Scientist: The target is the small subunit of bacterial acetolactate synthase.

Its sequence is: MKHTLSCLVKNQRGVLARVSEAFASAGISIDSLAVAETEDTEVSRATIVVSGDEATLAEAERQCEALDVVLQLEDLASEEFYARELLLLKVRIEPDTITRIMQAAELFEARVIGMSDRTITLELAGEHRAIDGLLKMMRPLGIVALARSGLIAVSVTDEEELDAAAAPLV

The starting minibinder is: SPEAEALTAMVKRQVDTLVRYFIRGYDLDEEDLEQLRANRAEAFRRMDADQTLPGLERAALDFIRATVGYIARRRQ

Predicted structure:
């Protein structure tokens, strides 16, 4: 069972190691982790996709929330959120595949960002299902390399974001 | 035939997507743009002359390789 978590952390040395240890000590595997600074340079948002049973996950979340560097932890399954992932995908080009590659890129609205005489590199920013769909179509055509950012997400509601932007000076 | 014309139009559109990639991705001077236009024109001529899928694919791939090769030589 997969859960997508949104975690606000202080930008401190070692913060990701502490967060990942909370999940590891509970026996939870982290499937993906995407982290970057928010509009507050002292705070980062980590989007964490994990797999485990509900009881084990609840314990890991409790341990993670107890860390002094964790400002907030939310399980996004209970909320509406916007989520996207970036894919960079390098595919081998051959005479009998080039039009199929370009048709798939058009279908998924992927952008050509690189070419050589042997490969085409595509970019797709999209929902998880779209990323997986493009990869499924491209696997038989000759994937040379790929990189996925992992999912990033923000709440659909304005209330949480507006509160953060109004952070007190005192 | 209508089917062959539709397929040809599709592959021409794919080439034009790649033309936009080359224009956006490189700082092309006027000589480079003229060469890019010439490579495109040759690909379209071949596509009009052989509208079978293998013919269209070969013309598109040859366009890619000619243009990538040209740009590589200019950047040396």
């Amino acid at each position: 069972m997969k859960h997508t978590l949104s975690c606000l952390v202080k930008n401190q040395r070692g913060v990701l190691a502490r967060v990942s240890e909370a999940f590891a000590s509970a026996g939870i595997s982290i499937d993906s982790l995407a982290v970057a600074e928010t509009e507050d340079t002292e705070v980062s948002r980590a989007t964490i996709v994990v797999s485990g049973d509900e009881a084990t996950l609840a314990e890991a979340e409790r341990q993670c929330e107890a860390l002094d560097v964790v400002l907030q932890l939310e399980d996004l399954a209970s909320e509406e959120f916007y989520a996207r992932e970036l894919l960079l995908l390098k595919v081998r080009i051959e005479p009998d595949t080039i039009t199929r590659i370009m048709q798939a890129a058009e279908l998924f609205e992927a952008r050509v960002i690189g070419m050589s005489d042997r490969t085409i590199t595509l970019e797709l920013a999209g929902e998880h299902r779209a990323i997986d769909g493009l990869l499924k179509m491209m696997r038989p055509l000759g994937i040379v390399a790929l990189a996925r950012s992992g999912l990033i997400a923000v709440s659909v509601t304005d209330e949480e974001e507006l509160d953060a932007a109004a952070a007190p000076l005192v | 035939s209508p089917e062959a014309e539709a397929l040809t139009a599709m592959v021409k559109r794919q080439v034009d997507t790649l033309v936009r990639y080359f224009i956006r991705g490189y700082d092309l001077d006027e000589e480079d743009l003229e060469q890019l236009r010439a490579n495109r024109a040759e690909a379209f001529r071949r596509m009009d002359a052989d509208q079978t899928l293998p013919g269209l694919e070969r013309a598109a791939l040859d366009f890619i390789r000619a243009t990538v090769g040209y740009i590589a030589r200019r950047r040396q």

Colleague: All the structures and binding effects here are computed predictions, not measurements.

Scientist: Does the binder mutation R13->K improve binding to the target?

Colleague: No, it's predicted to be roughly neutral, so the starting design remains our reference. R13, on the binder's first helix, forms a salt bridge with target E106, and lysine preserves it. Either positive side chain seems to serve.

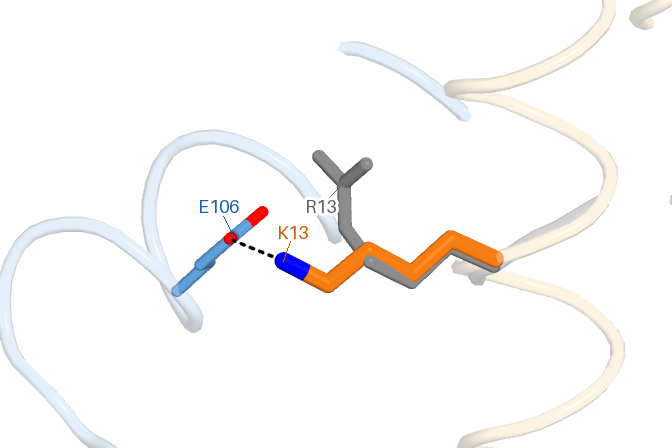
R13->K beside target E106, with the old side chain in gray, the new one in orange and the target's residues in blue. Dashes in these pictures mark polar contacts in a single prediction; some don't hold up in repeat predictions, and the text doesn't count them.

Scientist: Would R24->K help or hurt the interaction?

Colleague: Neither, really, in the prediction, and the reference stays. Binder R24, also on the first helix, lies near target R111. Lysine is positive too, so the like charges remain neighbors.

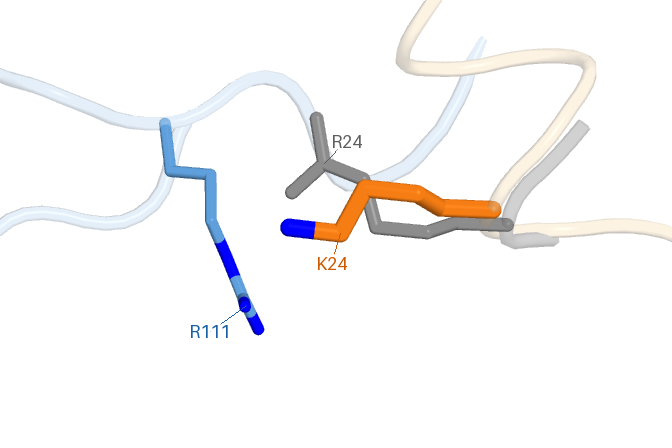
R24->K beside target R111.

Scientist: Could L53->V, E57->F and L61->K together weaken the interaction?

Colleague: Yes, predicted binding is far weaker, so they're dropped. On the reference's third helix, L53 grazes target T99, E57 rests against target P95, D96 and I98 and hydrogen-bonds to T99, and L61 meets target I93 and P95. The variant has no reliable bound arrangement. Putting a charge against that nonpolar pair may be costly, but the mutations can't be judged separately.

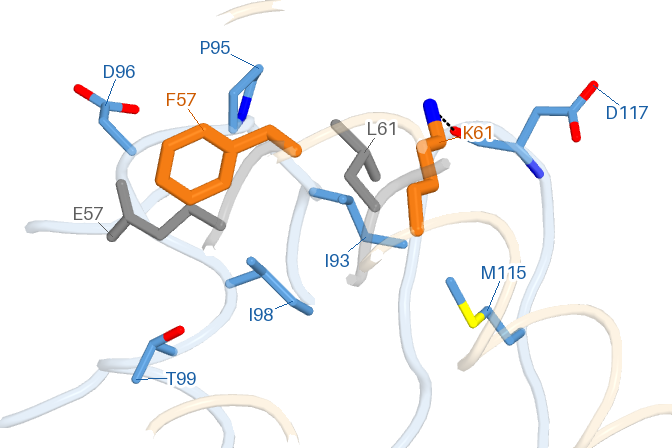
E57->F and L61->K with target residues including I93, P95, D96 and T99.

Scientist: Does combining M10->K, E57->R and V68->L improve binding?

Colleague: No, it makes predicted binding much worse, and the reference holds. Binder M10 ordinarily touches target Q103, and binder V68 touches target S116. E57->R reverses a charge beside the target's P95 and D96 loop. Where this variant would sit is uncertain, so no new contacts are available to explain the loss.

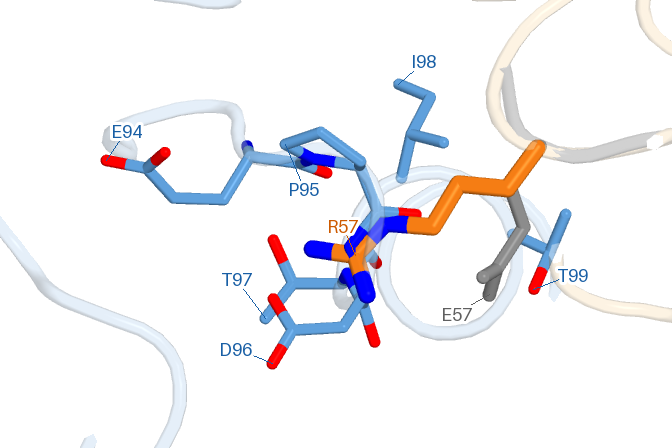
E57->R, overlaid on the reference's pose, with target residues E94 through T99.

Scientist: Would Y21->F, R58->F and A60->L help or hurt?

Colleague: Help, by the prediction, and this becomes the reference. Binder F21 lies along the target strand from V112 to M115 as tyrosine does, though without the hydrogen bond to M115's backbone. On the third helix, F58 now reaches target P95 and L60 reaches target I98, both from positions with no consistent contact before. Binder F22 loses target M115, and binder E57 loses target T99, hydrogen bond included. The added nonpolar contact plausibly outweighs those losses, though no single mutation can take the credit.

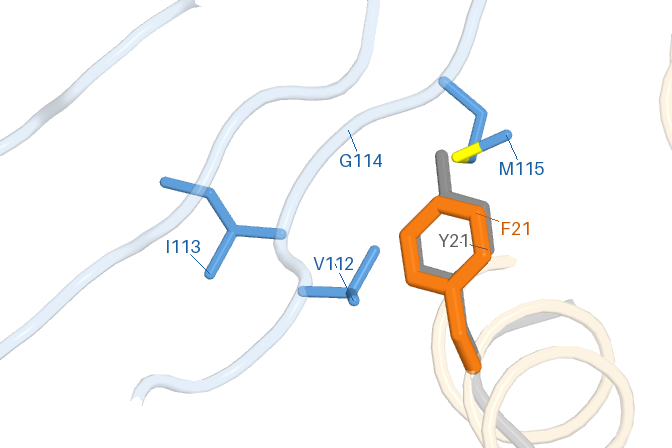
Y21->F with target V112, I113, G114 and M115.

Scientist: Could R13->E, R24->K and R65->K weaken the interaction?

Colleague: Yes, they're expected to weaken it greatly, and none is kept. In the reference, R13 pairs with target E106, R65 hydrogen-bonds to the backbone of target D117, and R24 has no stable partner. The variant can't be placed with confidence. I suspect the charge reversal at 13, which would turn attraction to E106 into repulsion.

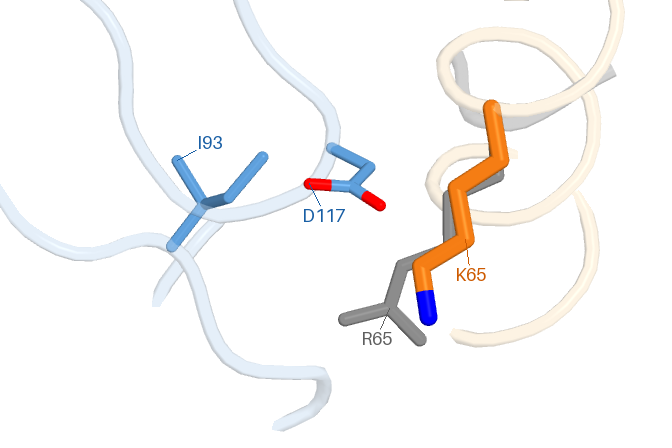
R65->K with target I93 and D117.

Scientist: Does P54->E improve binding?

Colleague: No, computed binding is about the same, so proline stays. Neither residue makes a lasting target contact from this spot on the binder's third helix, which may be why the swap matters little.

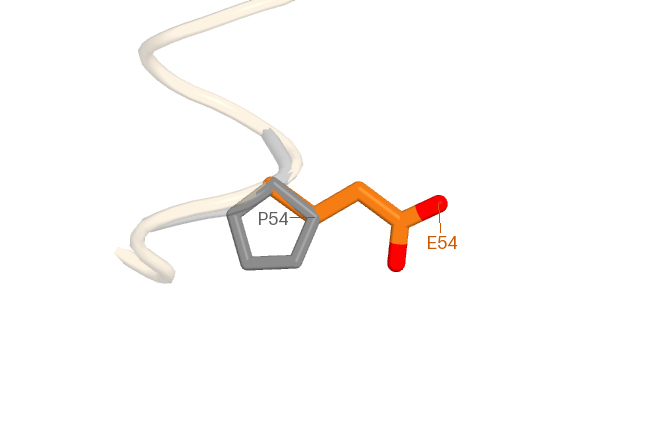
P54->E, with no target residue near enough to draw.

Scientist: Would R13->Y, L18->W and R24->Q help or hurt?

Colleague: Hurt, and badly, according to the prediction. The reference is unchanged. Tyrosine can't make the salt bridge to target E106, and tryptophan may be too bulky where binder L18 nestles against target M102 and V112. Binder R24 has no regular contact to lose here. With no dependable pose for the variant, these explanations are only inferences.

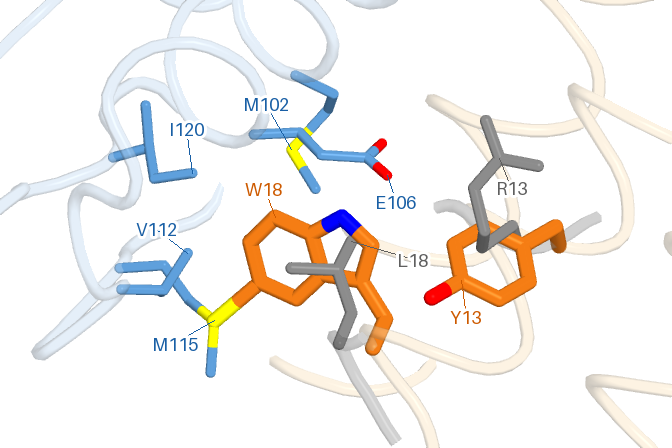
L18->W and R13->Y with target M102, E106, V112, M115 and I120.

Scientist: Could Q51->R, L61->F and T67->A weaken the interaction?

Colleague: Unlikely; they're predicted to strengthen it, and this variant takes over as the reference. Binder F61 keeps leucine's contacts with target I93 and P95 and adds E94, so the broader ring may cover that loop better. Binder positions 51, in a loop, and 67, on the third helix, have no steady partner before or after. The gain comes even though binder V11 loses target T99, and binder R65 loses its packing and hydrogen bond with target D117.

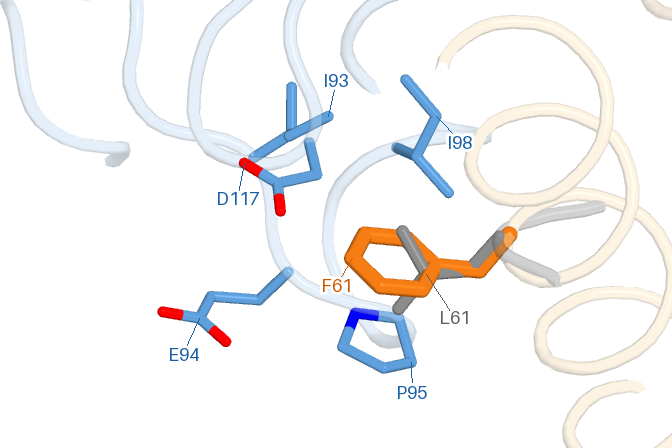
L61->F with target I93, E94, P95, I98 and D117.

Scientist: Does G55->S improve binding?

Colleague: No, it's modelled as roughly neutral and isn't adopted. Serine adds a small polar side chain to the binder's third helix, but like glycine it doesn't consistently reach the target.

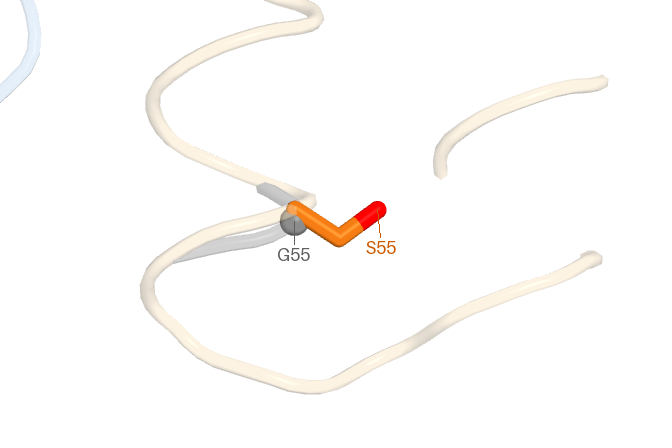
G55->S, with no target residue within drawing range.

Scientist: Would T17->G, R24->N and V68->A help or hurt?

Colleague: Hurt, with a large predicted loss, so we keep the reference. Binder position 17 lets go of target M102, position 24 lets go of target R111, and A68 retains target S116 but no longer reaches M115. Binder Q14 also loses its contact and backbone hydrogen bond with target T99, although binder R65 regains target D117. The smaller side chains probably leave the interface underfilled, and glycine may loosen the first helix.

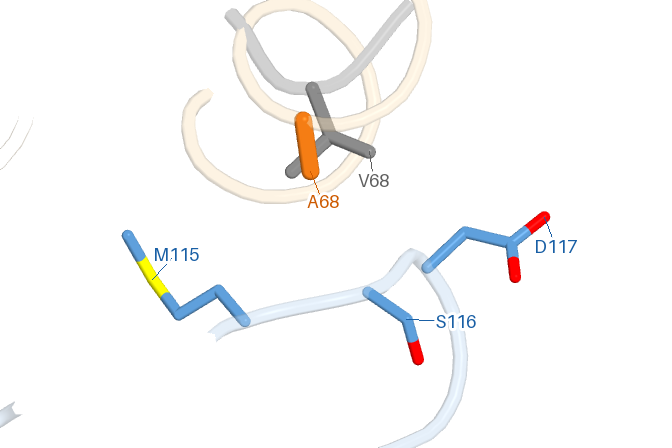
V68->A with target M115, S116 and D117.

Scientist: Could F21->D, F58->D and F61->M weaken the interaction?

Colleague: Yes, severely in the prediction, so the phenylalanines stay. Binder F21 covers the target's V112 to M115 strand, while F58 and F61 meet at target P95. The variant has no trustworthy placement. Aspartate is costly to take out of water, so it is probably a poor substitute for rings lying on these largely nonpolar patches.

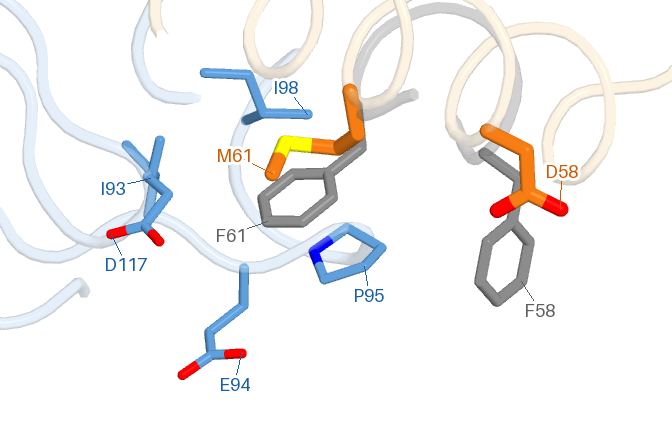
F61->M and F58->D with target I93, E94, P95, I98 and D117.

Scientist: Does the set F61->L, R65->K and V68->N improve binding?

Colleague: No, predicted binding is worse, and it's set aside. Binder L61 holds target P95 but gives up I93 and E94, and the polar N68 holds target S116 but gives up M115. Binder position 65 only brushes target D117 either way. Reduced nonpolar coverage is the likely cause.

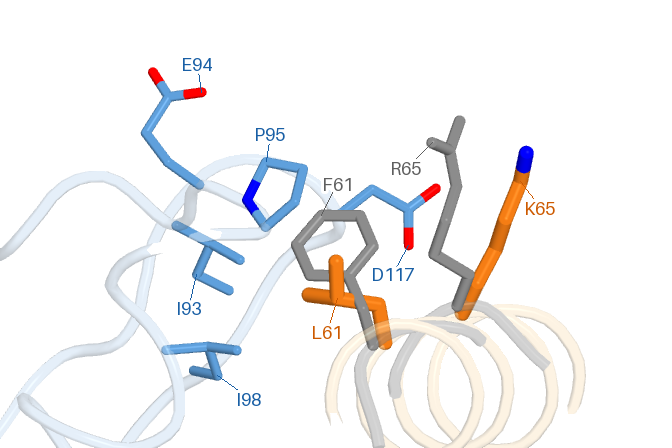
F61->L and R65->K with target I93, E94, P95, I98 and D117.

Scientist: Would R13->K, L18->N and F21->H help or hurt?

Colleague: Hurt; computed binding falls sharply, and the reference stands. No convincing bound pose emerges. Since R13->K alone keeps the bridge to target E106 in the starting design, suspicion falls on the other mutations. They put more polar groups where binder L18 and F21 cover target M102 and the V112 to M115 strand.

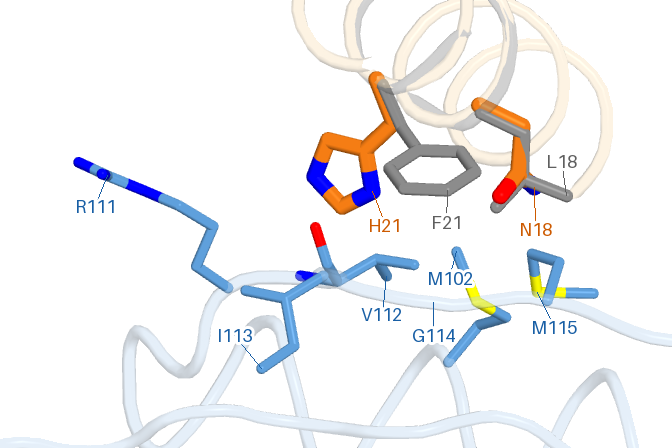
F21->H and L18->N, overlaid on the reference's pose, with target M102 and R111 through M115.

Scientist: Could G25->S weaken the interaction?

Colleague: Unlikely; it's expected to strengthen it, and S25 joins the reference. Neither glycine nor serine makes a persistent target contact here, so direct contacts don't explain the gain. Replacing a flexible glycine might steady the binder's first helix, but that's a guess.

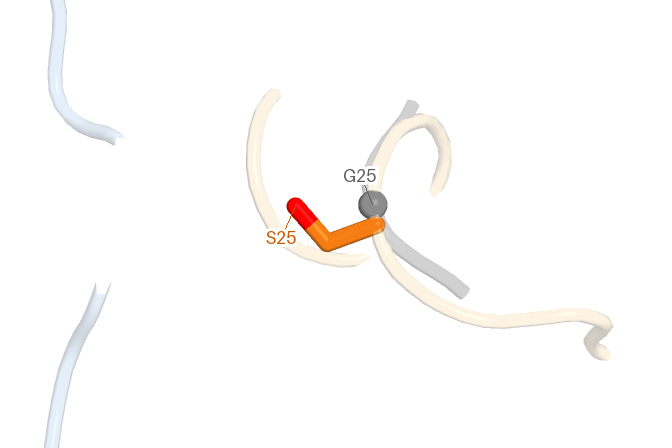
G25->S, with no target residue close enough to show.

Scientist: Does R24->P with F58->Y and V68->A improve binding?

Colleague: No, predicted binding is far worse, and nothing carries forward. In the current reference, R24 lies against target R111 despite their like charges, and hydrogen-bonds to the backbone of target V112. Proline loses both interactions and may distort the helix. Binder Y58 still meets target P95, while A68 again falls short of target M115. New contacts from binder F22 to target M115 and binder R65 to target D117 apparently don't compensate.

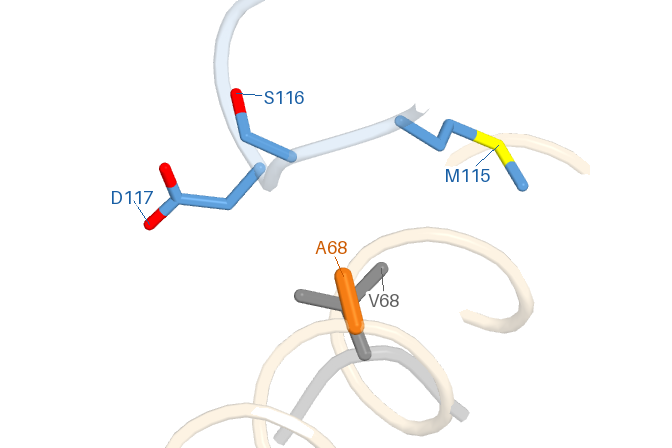
V68->A alongside target M115, S116 and D117.

Scientist: Would N39->F, F44->R and F61->L help or hurt?

Colleague: Hurt, by a wide predicted margin, so the reference is retained. Binder L61 again keeps only target P95, and binder V68 loses target M115, though binder E57 picks up target T99. Positions 39 and 44, on the binder's second helix, have no steady target contact in either form. F44->R might disturb the binder's own packing, but the interface contacts can't show that.

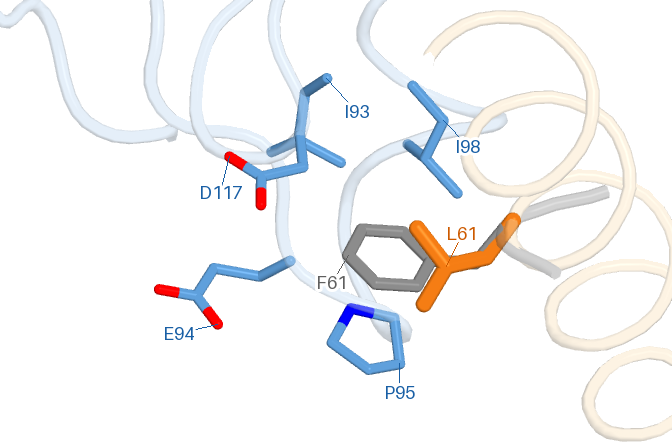
F61->L with target I93, E94, P95, I98 and D117.

Scientist: Which design comes out best overall?

Colleague: The one carrying Y21->F, G25->S, Q51->R, R58->F, A60->L, L61->F and T67->A. It's predicted to bind far better than the start, with a confidently modelled interface.

Its sequence is: SPEAEALTAMVKRQVDTLVRFFIRSYDLDEEDLEQLRANRAEAFRRMDADRTLPGLEFALFDFIRAAVGYIARRRQ

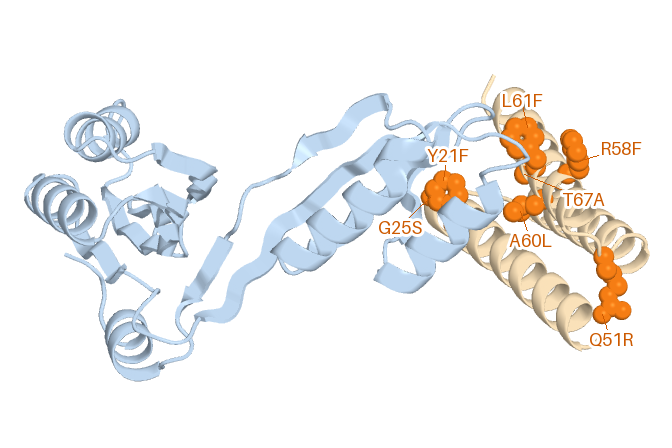
The whole final complex, with the target pale blue, the binder pale orange and the side chains that differ from the start as orange spheres.

Scientist: So what does this target want from a binder?

Colleague: The predictions favor broad nonpolar coverage from the binder's first and third helices. On the first, that means an aromatic F21 along target V112 to M115, with T17 and an aliphatic L18 against target M102. On the third, it means aromatic F58 and F61 around target P95, aliphatic L60 and I64 against target I98, and enough nonpolar bulk at 68 to reach target M115.

Around that, they favor arginine or lysine at binder position 13 for target E106, and keeping binder Q14 and R24, which hydrogen-bond to the backbones of target T99 and V112 respectively. Serine is preferred over glycine at binder position 25, for unclear reasons.

They disfavor charged or polar replacements at the nonpolar contacts, smaller side chains at 61 or 68, tryptophan at 18, losing the positive charge at 13, and introducing glycine or proline into the first helix. Those warnings come from combined mutations, so the overall pattern is firmer than the verdict on any one substitution.